A nanobody against a Leptospira anti-anti-sigma factor

The starting design is a 114-residue nanobody that rests its CDR2 against a strand and a helix of its target, an anti-anti-sigma factor from an unclassified Leptospira. Every structure here, like every effect on binding, is a computational prediction rather than a measurement.

Target sequence: MLVEFIQENDHLLISIMDDIMMDNSREFYIEFERIFVDERVSVKTLSLNFGEVRFMDSSGIGAIIKCTNKVKEEGINIIVFNLNKTLYSVFRLSGLQNILETLELDTFRERFPEFKPYLSKYND

Starting nanobody: QVQLVESGGGLVQVGGSLRLSCVVSGSTFDNKDVGWYRQAPGKRREMVADIFSSGSIFYAGSVKGRFTISRDNAKKTSYLQMNNVKPEDTGVYYCRLGNREPYWGQGTQVTVSS

The predicted pose of the binder on its target:
């Protein structure tokens, strides 16, 4: 599972580069967890960019729930953004929108302008 | 015993380039993450870049597009290529090896002068 991590100040941007399905959801969680092991990073906010994610099954949902629980235990705020219509429906039906904040791409850019340079591929 | 030896630090002019190396001995390498951290005077140590054993890569936003981390598992070595350096890149650069209970090098000084 390939992810890209970019940190600005106390805010970590995680760009997920593939769908999260049964065959890779364990690897995704392992990659996610590794950034919080020891003193690798110290952040107050974590944002998951789903711009490259087209689909997610129940195993992927489970992995996101594990990630959410991990960071909430650490007192870290978690944000999800850049969901397509399919993923938005998956998040709503699974109840994920009740336990984590979801933002539209433009709202995310306005709120966190420091990440605009890394999101330019989603420009019109 | 595990040793991490950083080298390649020194004085570099603004806009210049520098290549740091971290050679690991006394440990397996290819199954571990390796990274570079830096500490400027009066500041906390911060992650600069990390390359996981899986190939996933982490960059601090302040260095993204200017620095490139790489690893050579056969030589048990990590490289940090620093291009277009800025005064704020000045600091002691430390190599870090491992996922849990990491090993640290002693550091190498990088000083960017105008």
């Amino acid at each position: 599972m390939l992810v890209e991590f970019i940190q600005e100040n106390d805010h970590l941007l995680i760009s997920i580069m593939d769908d999260i399905m049964m065959d890779n959801s364990r690897e995704f969680y392992i990659e996610f967890e590794r950034i919080f092991v020891d003193e690798r990073v110290s952040v107050k906010t974590l944002s998951l960019n789903f711009g490259e994610v087209r689909f997610m099954d129940s195993s992927g949902i489970g992995a996101i729930i594990k990630c959410t629980n991990k960071v909430k235990e650490e007192g870290i705020n978690i944000i999800v953004f850049n969901l397509n219509k399919t993923l938005y429906s998956v998040f709503r039906l699974s109840g994920l929108q009740n336990i984590l904040e979801t933002l539209e791409l433009d709202t995310f850019r306005e709120r966190f302008p420091e990440f605009k340079p890394y999101l330019s591929k989603y420009n019109d | 015993q595990v040793q991490l030896v950083e080298s390649g630090g020194g004085l570099v002019q603004v806009g210049g380039s520098l290549r740091l190396s971290c050679v690991v001995s006394g440990s397996t390498f290819d199954n571990k993450d390796v990274g570079w951290y830096r500490q400027a005077p009066g500041k906390r140590r911060e992650m600069v870049a990390d390359i996981f054993s899986s190939g996933s890569i982490f960059y601090a936003g302040s260095v993204k597009g200017r620095f490139t981390i790489s690893r050579d598992n056969a030589k048990k070595t990590s490289y940090l290529q620093m291009n277009n350096v800025k005064p704020e890149d000045t600091g002691v650069y430390y190599c870090r090896l491992g996922n849990r209970e990491p090993y640290w090098g002693q550091g190498t000084q990088v000083t960017v002068s105008s």

Numbering runs sequentially along each chain, without an antibody numbering scheme. On the strand side, nanobody Tyr59 and Gly61 form backbone hydrogen bonds with target Phe5 and Gln7, while nanobody Phe52 and Phe58 both lie against that Phe5. On the helix side, nanobody Ser54 and Ser56 hydrogen bond to target Glu31. Nearby, nanobody Asp33 forms salt bridges with target Arg34 and Arg40, and nanobody Asp50 also pairs with that Arg40. Each mutant is made from the baseline, the best nanobody so far.

Problem. Would the Ile57 to Leu mutant be preferred over the starting design for engaging the target?

Solution. Yes, it is predicted to bind better, and it becomes the baseline. Ile57, in CDR2, only grazes target Val3, Glu4 and Phe5, whereas Leu57 makes a backbone hydrogen bond with that Phe5. Moving the side chain's branch outward may let the two backbones settle closer together.

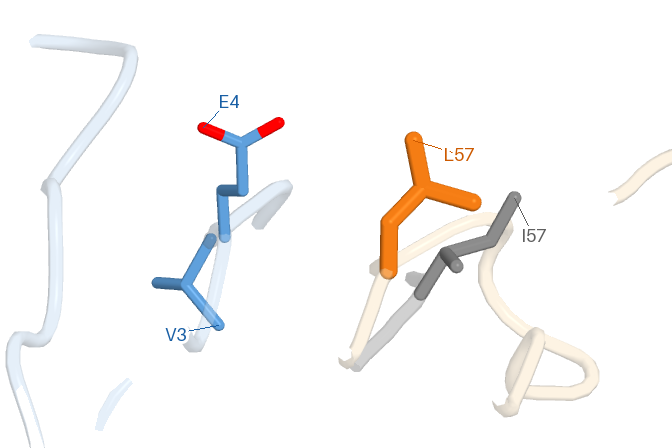
Ile57 to Leu beside target Val3 and Glu4, with the old side chain gray, the new one orange and target residues blue. Each close-up shows one of several predicted models, with close polar atoms joined by dashes; the text goes by what most predictions agree on, which may be fewer bonds.

Problem. Does Asp33 to Ser strengthen the nanobody's hold on the target?

Solution. No, predicted binding gets far weaker, and Asp33 stays. In the baseline this CDR1 residue forms a salt bridge with target Arg34. The mutant cannot be placed reliably on the target, plausibly because a short, neutral serine cannot replace that charge pairing.

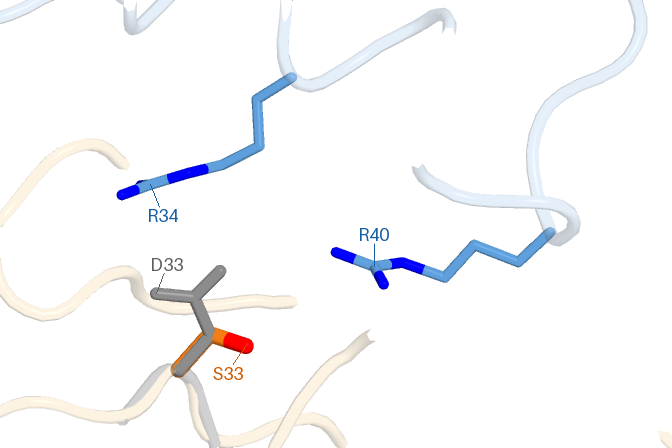
Asp33 to Ser, overlaid on the baseline pose, with target Arg34 and Arg40.

Problem. Is Phe52 to Lys, together with Ser54 to His, harmful or helpful to the complex?

Solution. Very harmful, by prediction. In CDR2, Phe52 lies against target Phe5 and Arg34, and Ser54 hydrogen bonds to target Glu31. No dependable arrangement emerges for the mutant. Lysine may be repelled by the arginine, but the two mutations cannot be judged separately.

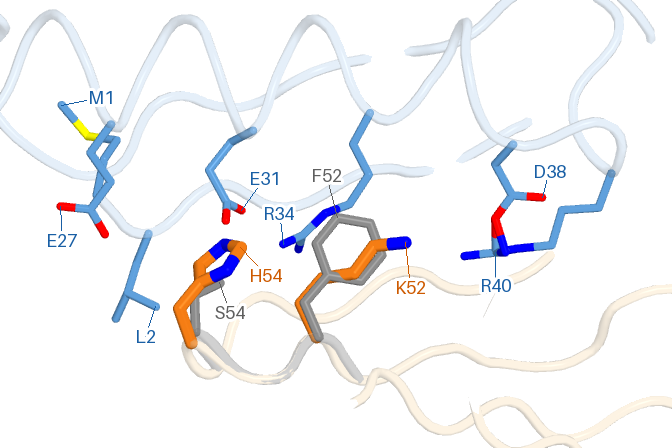
Phe52 to Lys and Ser54 to His, overlaid on the baseline pose, with target Glu27, Glu31 and Arg34.

Problem. How does the Tyr59 to Trp mutant compare with the baseline in affinity?

Solution. It is predicted to outperform the baseline by a wide margin, and Trp59 is carried forward with Leu57. Tyr59 makes backbone hydrogen bonds with target Phe5 and Gln7. Tryptophan keeps both and adds packing against target Glu4 and Ile6. Its larger ring probably reinforces the pairing by covering more of the strand.

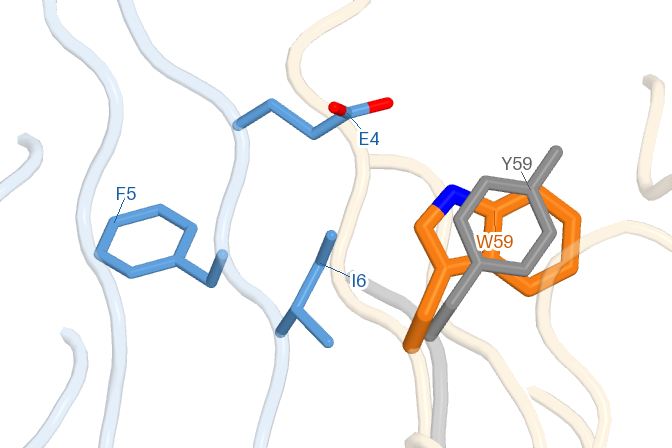
Tyr59 to Trp with target Glu4, Phe5 and Ile6.

Problem. Does binding get worse or better with Phe58 to Trp?

Solution. Most likely neither: predicted binding is about the same, so Phe58 stays. Both rings touch target Phe5, Leu12 and Ile35. Tryptophan trades target Val41 for Arg34 and adds a hydrogen bond to target Gln7, an exchange that seems to balance out.

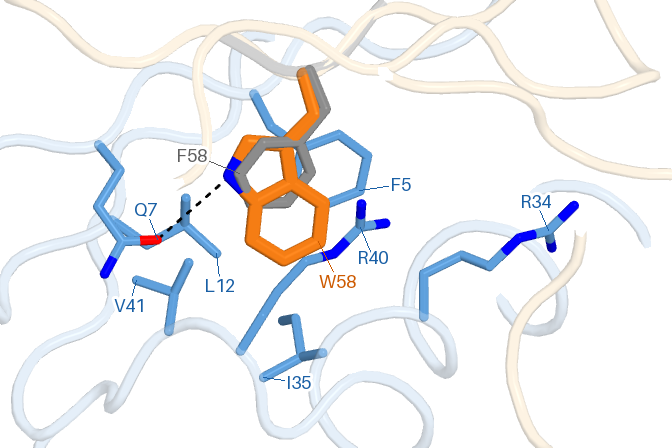
Phe58 to Trp among target Phe5, Gln7, Leu12, Arg34, Ile35 and Val41.

Problem. Suppose the baseline acquires Asp50 to Tyr and Phe52 to Glu. Which way would binding move?

Solution. Sharply downward, the prediction says, with no convincing bound position. The mutations remove the acid that pairs with target Arg40 and the ring that meets target Phe5 and Arg34. Either loss could matter, as could placing a glutamate near target Glu31.

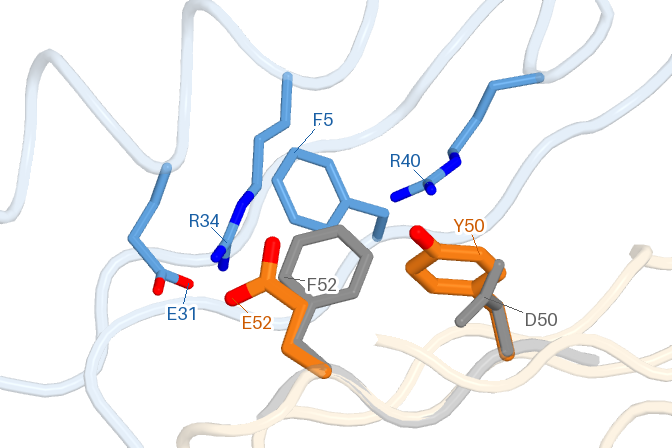
Asp50 to Tyr and Phe52 to Glu, overlaid on the baseline pose, with target Phe5, Glu31, Arg34 and Arg40.

Problem. Would the Ser56 to Tyr mutant be preferred over the baseline?

Solution. No, the baseline is predicted to bind far better. Ser56, in CDR2, nestles against target Val3 and hydrogen bonds both to its backbone and to target Glu31. Tyrosine touches target Met1, Val3 and Glu31 but makes neither bond. Nanobody Phe52 and Leu57 also lose their contacts with target Phe5, and nanobody Phe58 leaves target Leu12, suggesting that the ring displaces its neighbours.

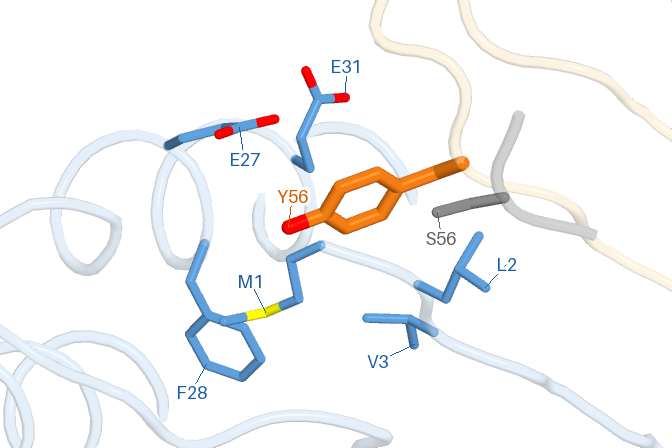
Ser56 to Tyr with target Met1, Val3 and Glu31.

Problem. Does Phe52 to His, combined with Phe58 to Trp, strengthen the hold?

Solution. No, modelled binding gets far weaker. His52 hydrogen bonds to target Glu31 and still touches Arg34, but leaves Phe5. Trp58 makes the contacts it makes alone. Elsewhere, nanobody Asp50 gains a salt bridge with target Arg34, while two links to target Arg40 and a hydrogen bond to target Val3 disappear. Since Trp58 alone is neutral, suspicion falls on the histidine.

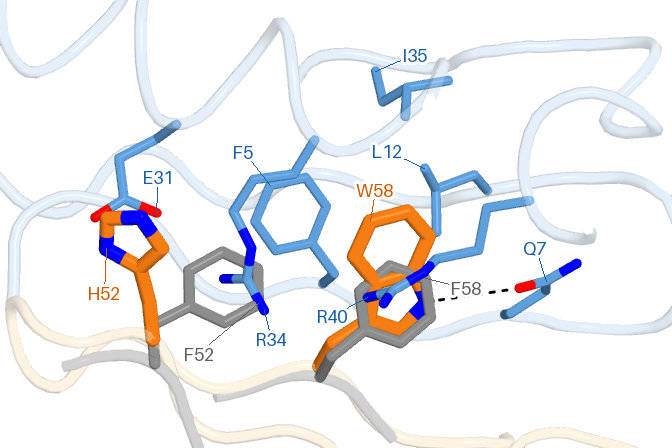
Phe52 to His and Phe58 to Trp with target Phe5, Gln7, Glu31 and Arg34.

Problem. Is Asn99 to Tyr harmful or helpful to the complex?

Solution. Neither; it is predicted to be roughly neutral and is not kept. This CDR3 position exchanges a hydrogen bond to target Arg40 for packing against target Arg34 and Val37. Several CDR2 contacts shift too, with no evident net benefit.

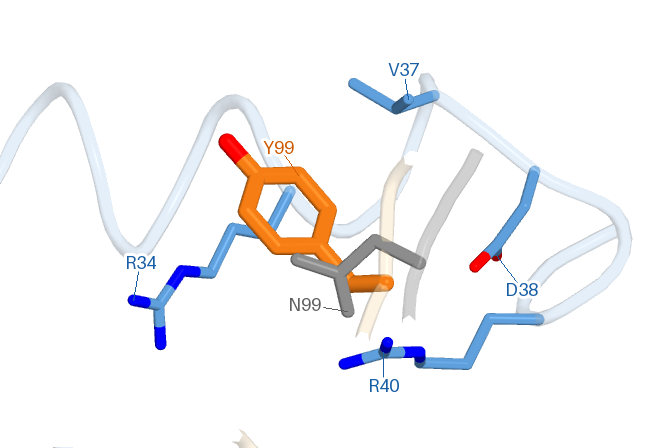
Asn99 to Tyr with target Arg34, Val37 and Arg40.

Problem. How does Phe52 to His alone compare with the baseline in affinity?

Solution. It falls far short in the prediction, so histidine needs no second mutation to do harm. Again it gains a hydrogen bond to target Glu31 and loses target Phe5, while nanobody Asp33 and Asn99 let go of target Arg40. A polar bond apparently cannot make up for the nonpolar contact between two phenyl rings.

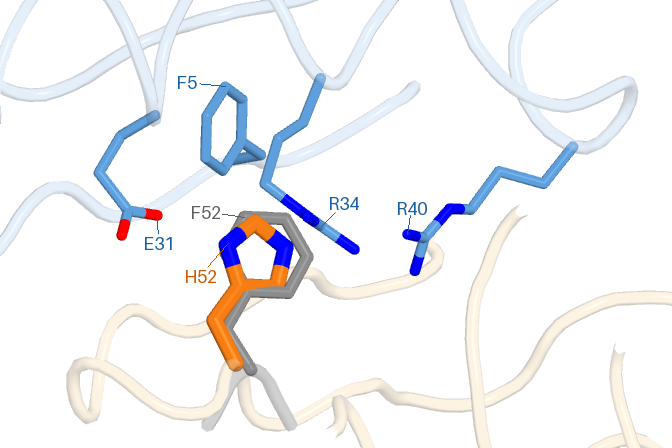
Phe52 to His with target Phe5, Glu31, Arg34 and Arg40.

Problem. Does binding get worse or better with Phe52 to Asp plus Phe58 to Tyr?

Solution. Far worse, as computed, and the mutant's placement is uncertain. The baseline's two rings together cover target Phe5, Leu12, Arg34, Ile35 and Val41, a mostly hydrophobic surface. Aspartate probably suits it poorly, in keeping with the other replacements of Phe52, though the tyrosine's share is unknown.

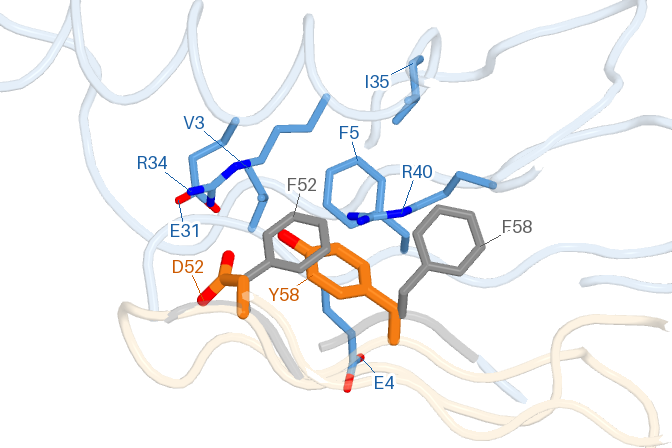
Phe52 to Asp and Phe58 to Tyr, overlaid on the baseline pose, with target Phe5, Glu31, Arg34 and Ile35.

Problem. If the baseline acquires Ser56 to Lys, which way would binding move?

Solution. Steeply downward is the expectation, and no reliable complex emerges. Lysine might seem a natural partner for target Glu31, but its long chain probably cannot reproduce serine's close bridge between that glutamate and the backbone of target Val3.

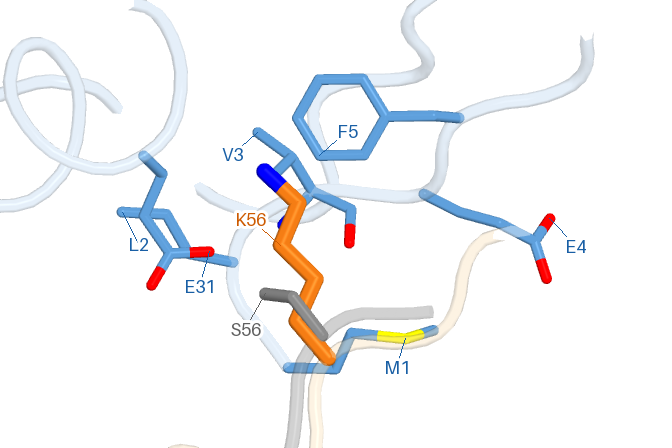
Ser56 to Lys, overlaid on the baseline pose, with target Val3 and Glu31.

Problem. Would a mutant with Asp50 to Thr and Arg96 to Asn be preferred over the baseline?

Solution. Yes, it is predicted to bind better, and both mutations join the baseline. Beforehand, Asp50 forms a salt bridge with target Arg40, while Arg96 of CDR3 holds a positive charge close to that same arginine. Neither replacement touches the target consistently.

Instead, nanobody framework residues Tyr37 and Met47 engage target Glu39, and nanobody Phe52 gains target Glu31. Nanobody Asp33, Phe58 and Trp59 lose target Arg40, Val41 and Ile6, respectively. Relief of repulsion may outweigh the lost contacts, but neither mutation can take the credit alone.

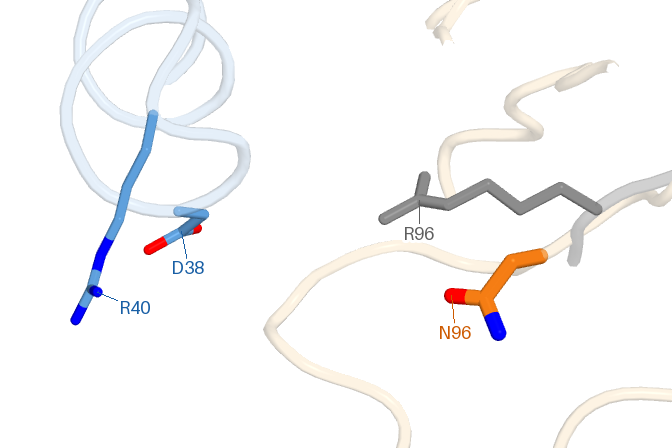
Arg96 to Asn with target Asp38 and Arg40.

Problem. Does Leu57 to Tyr strengthen the hold on the target?

Solution. No, predicted binding gets weaker. Both residues touch target Met1 and make backbone hydrogen bonds with target Val3 and Phe5, and nanobody Arg100 even gains a salt bridge with target Asp38. The contacts do not explain this loss.

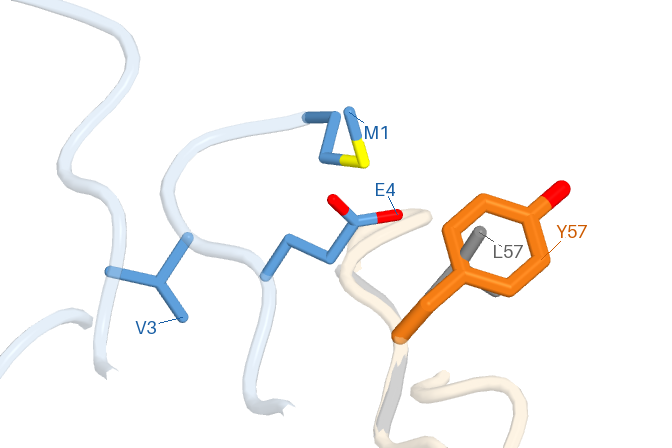
Leu57 to Tyr with target Met1, Val3 and Glu4.

Problem. Is Leu57 to Asp harmful or helpful to the complex?

Solution. Very harmful in the prediction, which offers no trustworthy placement. Aspartate is a poor substitute for leucine against the nonpolar target Met1, and it brings negative charge near target Glu4. It also tends to disfavor strands, so it may undermine the backbone pairing.

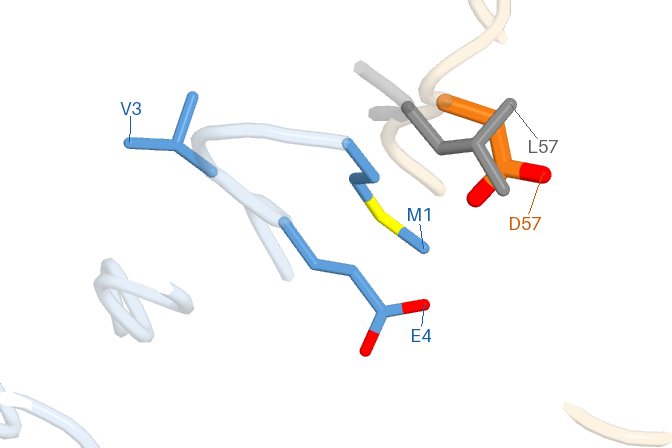
Leu57 to Asp, overlaid on the baseline pose, with target Met1, Val3 and Glu4.

Problem. How does the Ser56 to Gly mutant compare with the baseline in affinity?

Solution. It is predicted to fall far short, with no clear way of docking. In this baseline, Ser56 hydrogen bonds to target Glu31 and the backbone of target Leu2 and Val3. Glycine removes the hydroxyl and loosens the chain. Small size is evidently not enough here.

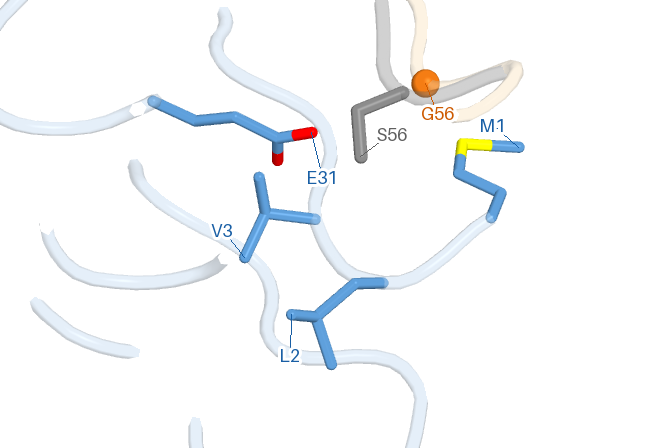
Ser56 to Gly, overlaid on the baseline pose, with target Leu2, Val3 and Glu31.

Problem. Does binding get worse or better with Ser56 to Ile and Gly98 to Lys?

Solution. Much worse, by prediction, and the complex is poorly defined. Isoleucine has no hydroxyl to offer target Glu31. Gly98, in CDR3, only brushes target Arg34 and Glu39, and lysine adds bulk and charge there. Losing the serine could be sufficient, but the lysine's effect is not isolated.

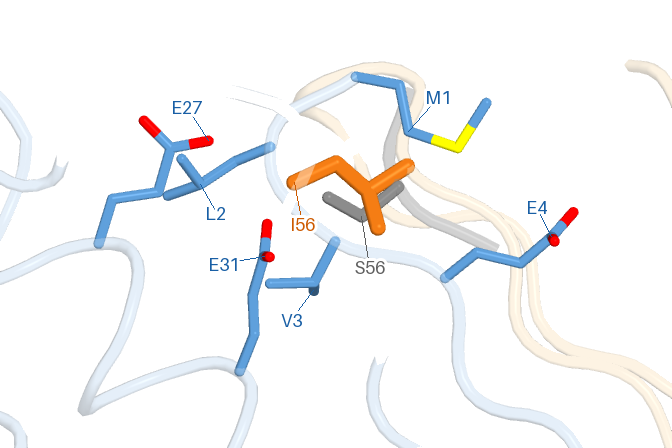
Ser56 to Ile, overlaid on the baseline pose, with target Leu2, Val3 and Glu31.

Problem. Suppose the baseline acquires Gly98 to Tyr. Where would binding go?

Solution. Probably nowhere; the prediction stays flat, and Gly98 remains. Where glycine hardly reaches the target, tyrosine lies against target Val37 and Arg40 and hydrogen bonds to target Asp38. Nanobody Asp33 regains target Arg40, but the framework contacts with target Glu39 go, and nanobody Phe52 leaves target Arg34. Gains and losses appear to cancel.

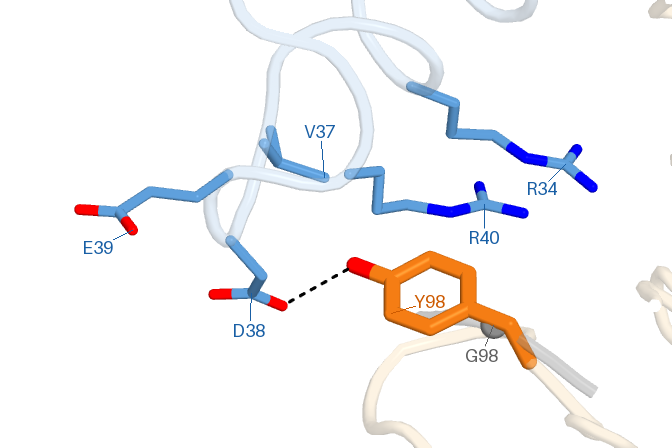
Gly98 to Tyr with target Val37, Asp38 and Arg40.

Problem. Would a mutant with Ser56 to Thr and Leu57 to Phe be preferred over the baseline?

Solution. No, the baseline is expected to bind far better, and the mutant finds no dependable seat. Threonine keeps a hydroxyl, but its extra methyl may crowd target Val3 or Glu31. Phenylalanine, replacing leucine beside target Met1, resembles the tyrosine that fares worse there. Either or both could be responsible.

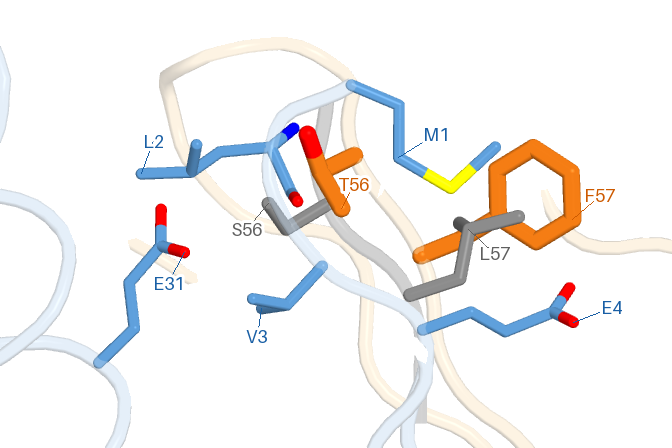
Ser56 to Thr and Leu57 to Phe, overlaid on the baseline pose, with target Met1, Val3 and Glu31.

The best design overall carries Ile57 to Leu, Tyr59 to Trp, Asp50 to Thr and Arg96 to Asn. It is predicted to bind far better than the starting design, and its interface is modelled with confidence.

Final nanobody: QVQLVESGGGLVQVGGSLRLSCVVSGSTFDNKDVGWYRQAPGKRREMVATIFSSGSLFWAGSVKGRFTISRDNAKKTSYLQMNNVKPEDTGVYYCNLGNREPYWGQGTQVTVSS

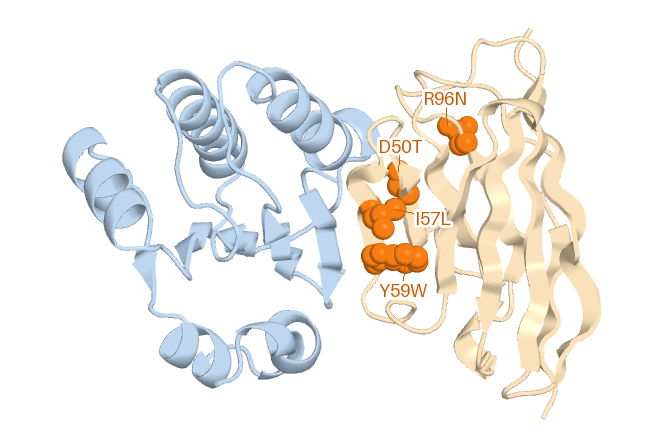
The whole final complex, with the target pale blue, the nanobody pale orange and side chains that differ from the start as orange spheres.

The predictions favor a nanobody that pairs its backbone, through positions 57, 59 and 61, with target Val3, Phe5 and Gln7. Among the residues tried, they prefer leucine at 57 and tryptophan at 59, where the broad ring covers the strand. Between strand and helix they favor Phe52 against target Phe5, a phenylalanine or tryptophan at 58, and Ser56 linking the target's backbone to its Glu31. Nanobody Asp33 supplies the favored negative charge opposite target Arg34, and neutral Thr50 and Asn96 are preferred as a pair near target Arg40.

The predictions argue against polar or charged residues at 52, either enlarging or removing the side chain at 56, aspartate or tyrosine at 57, and serine at 33. Tyrosine at 98 or 99 is tolerated, but its new contacts bring no predicted gain.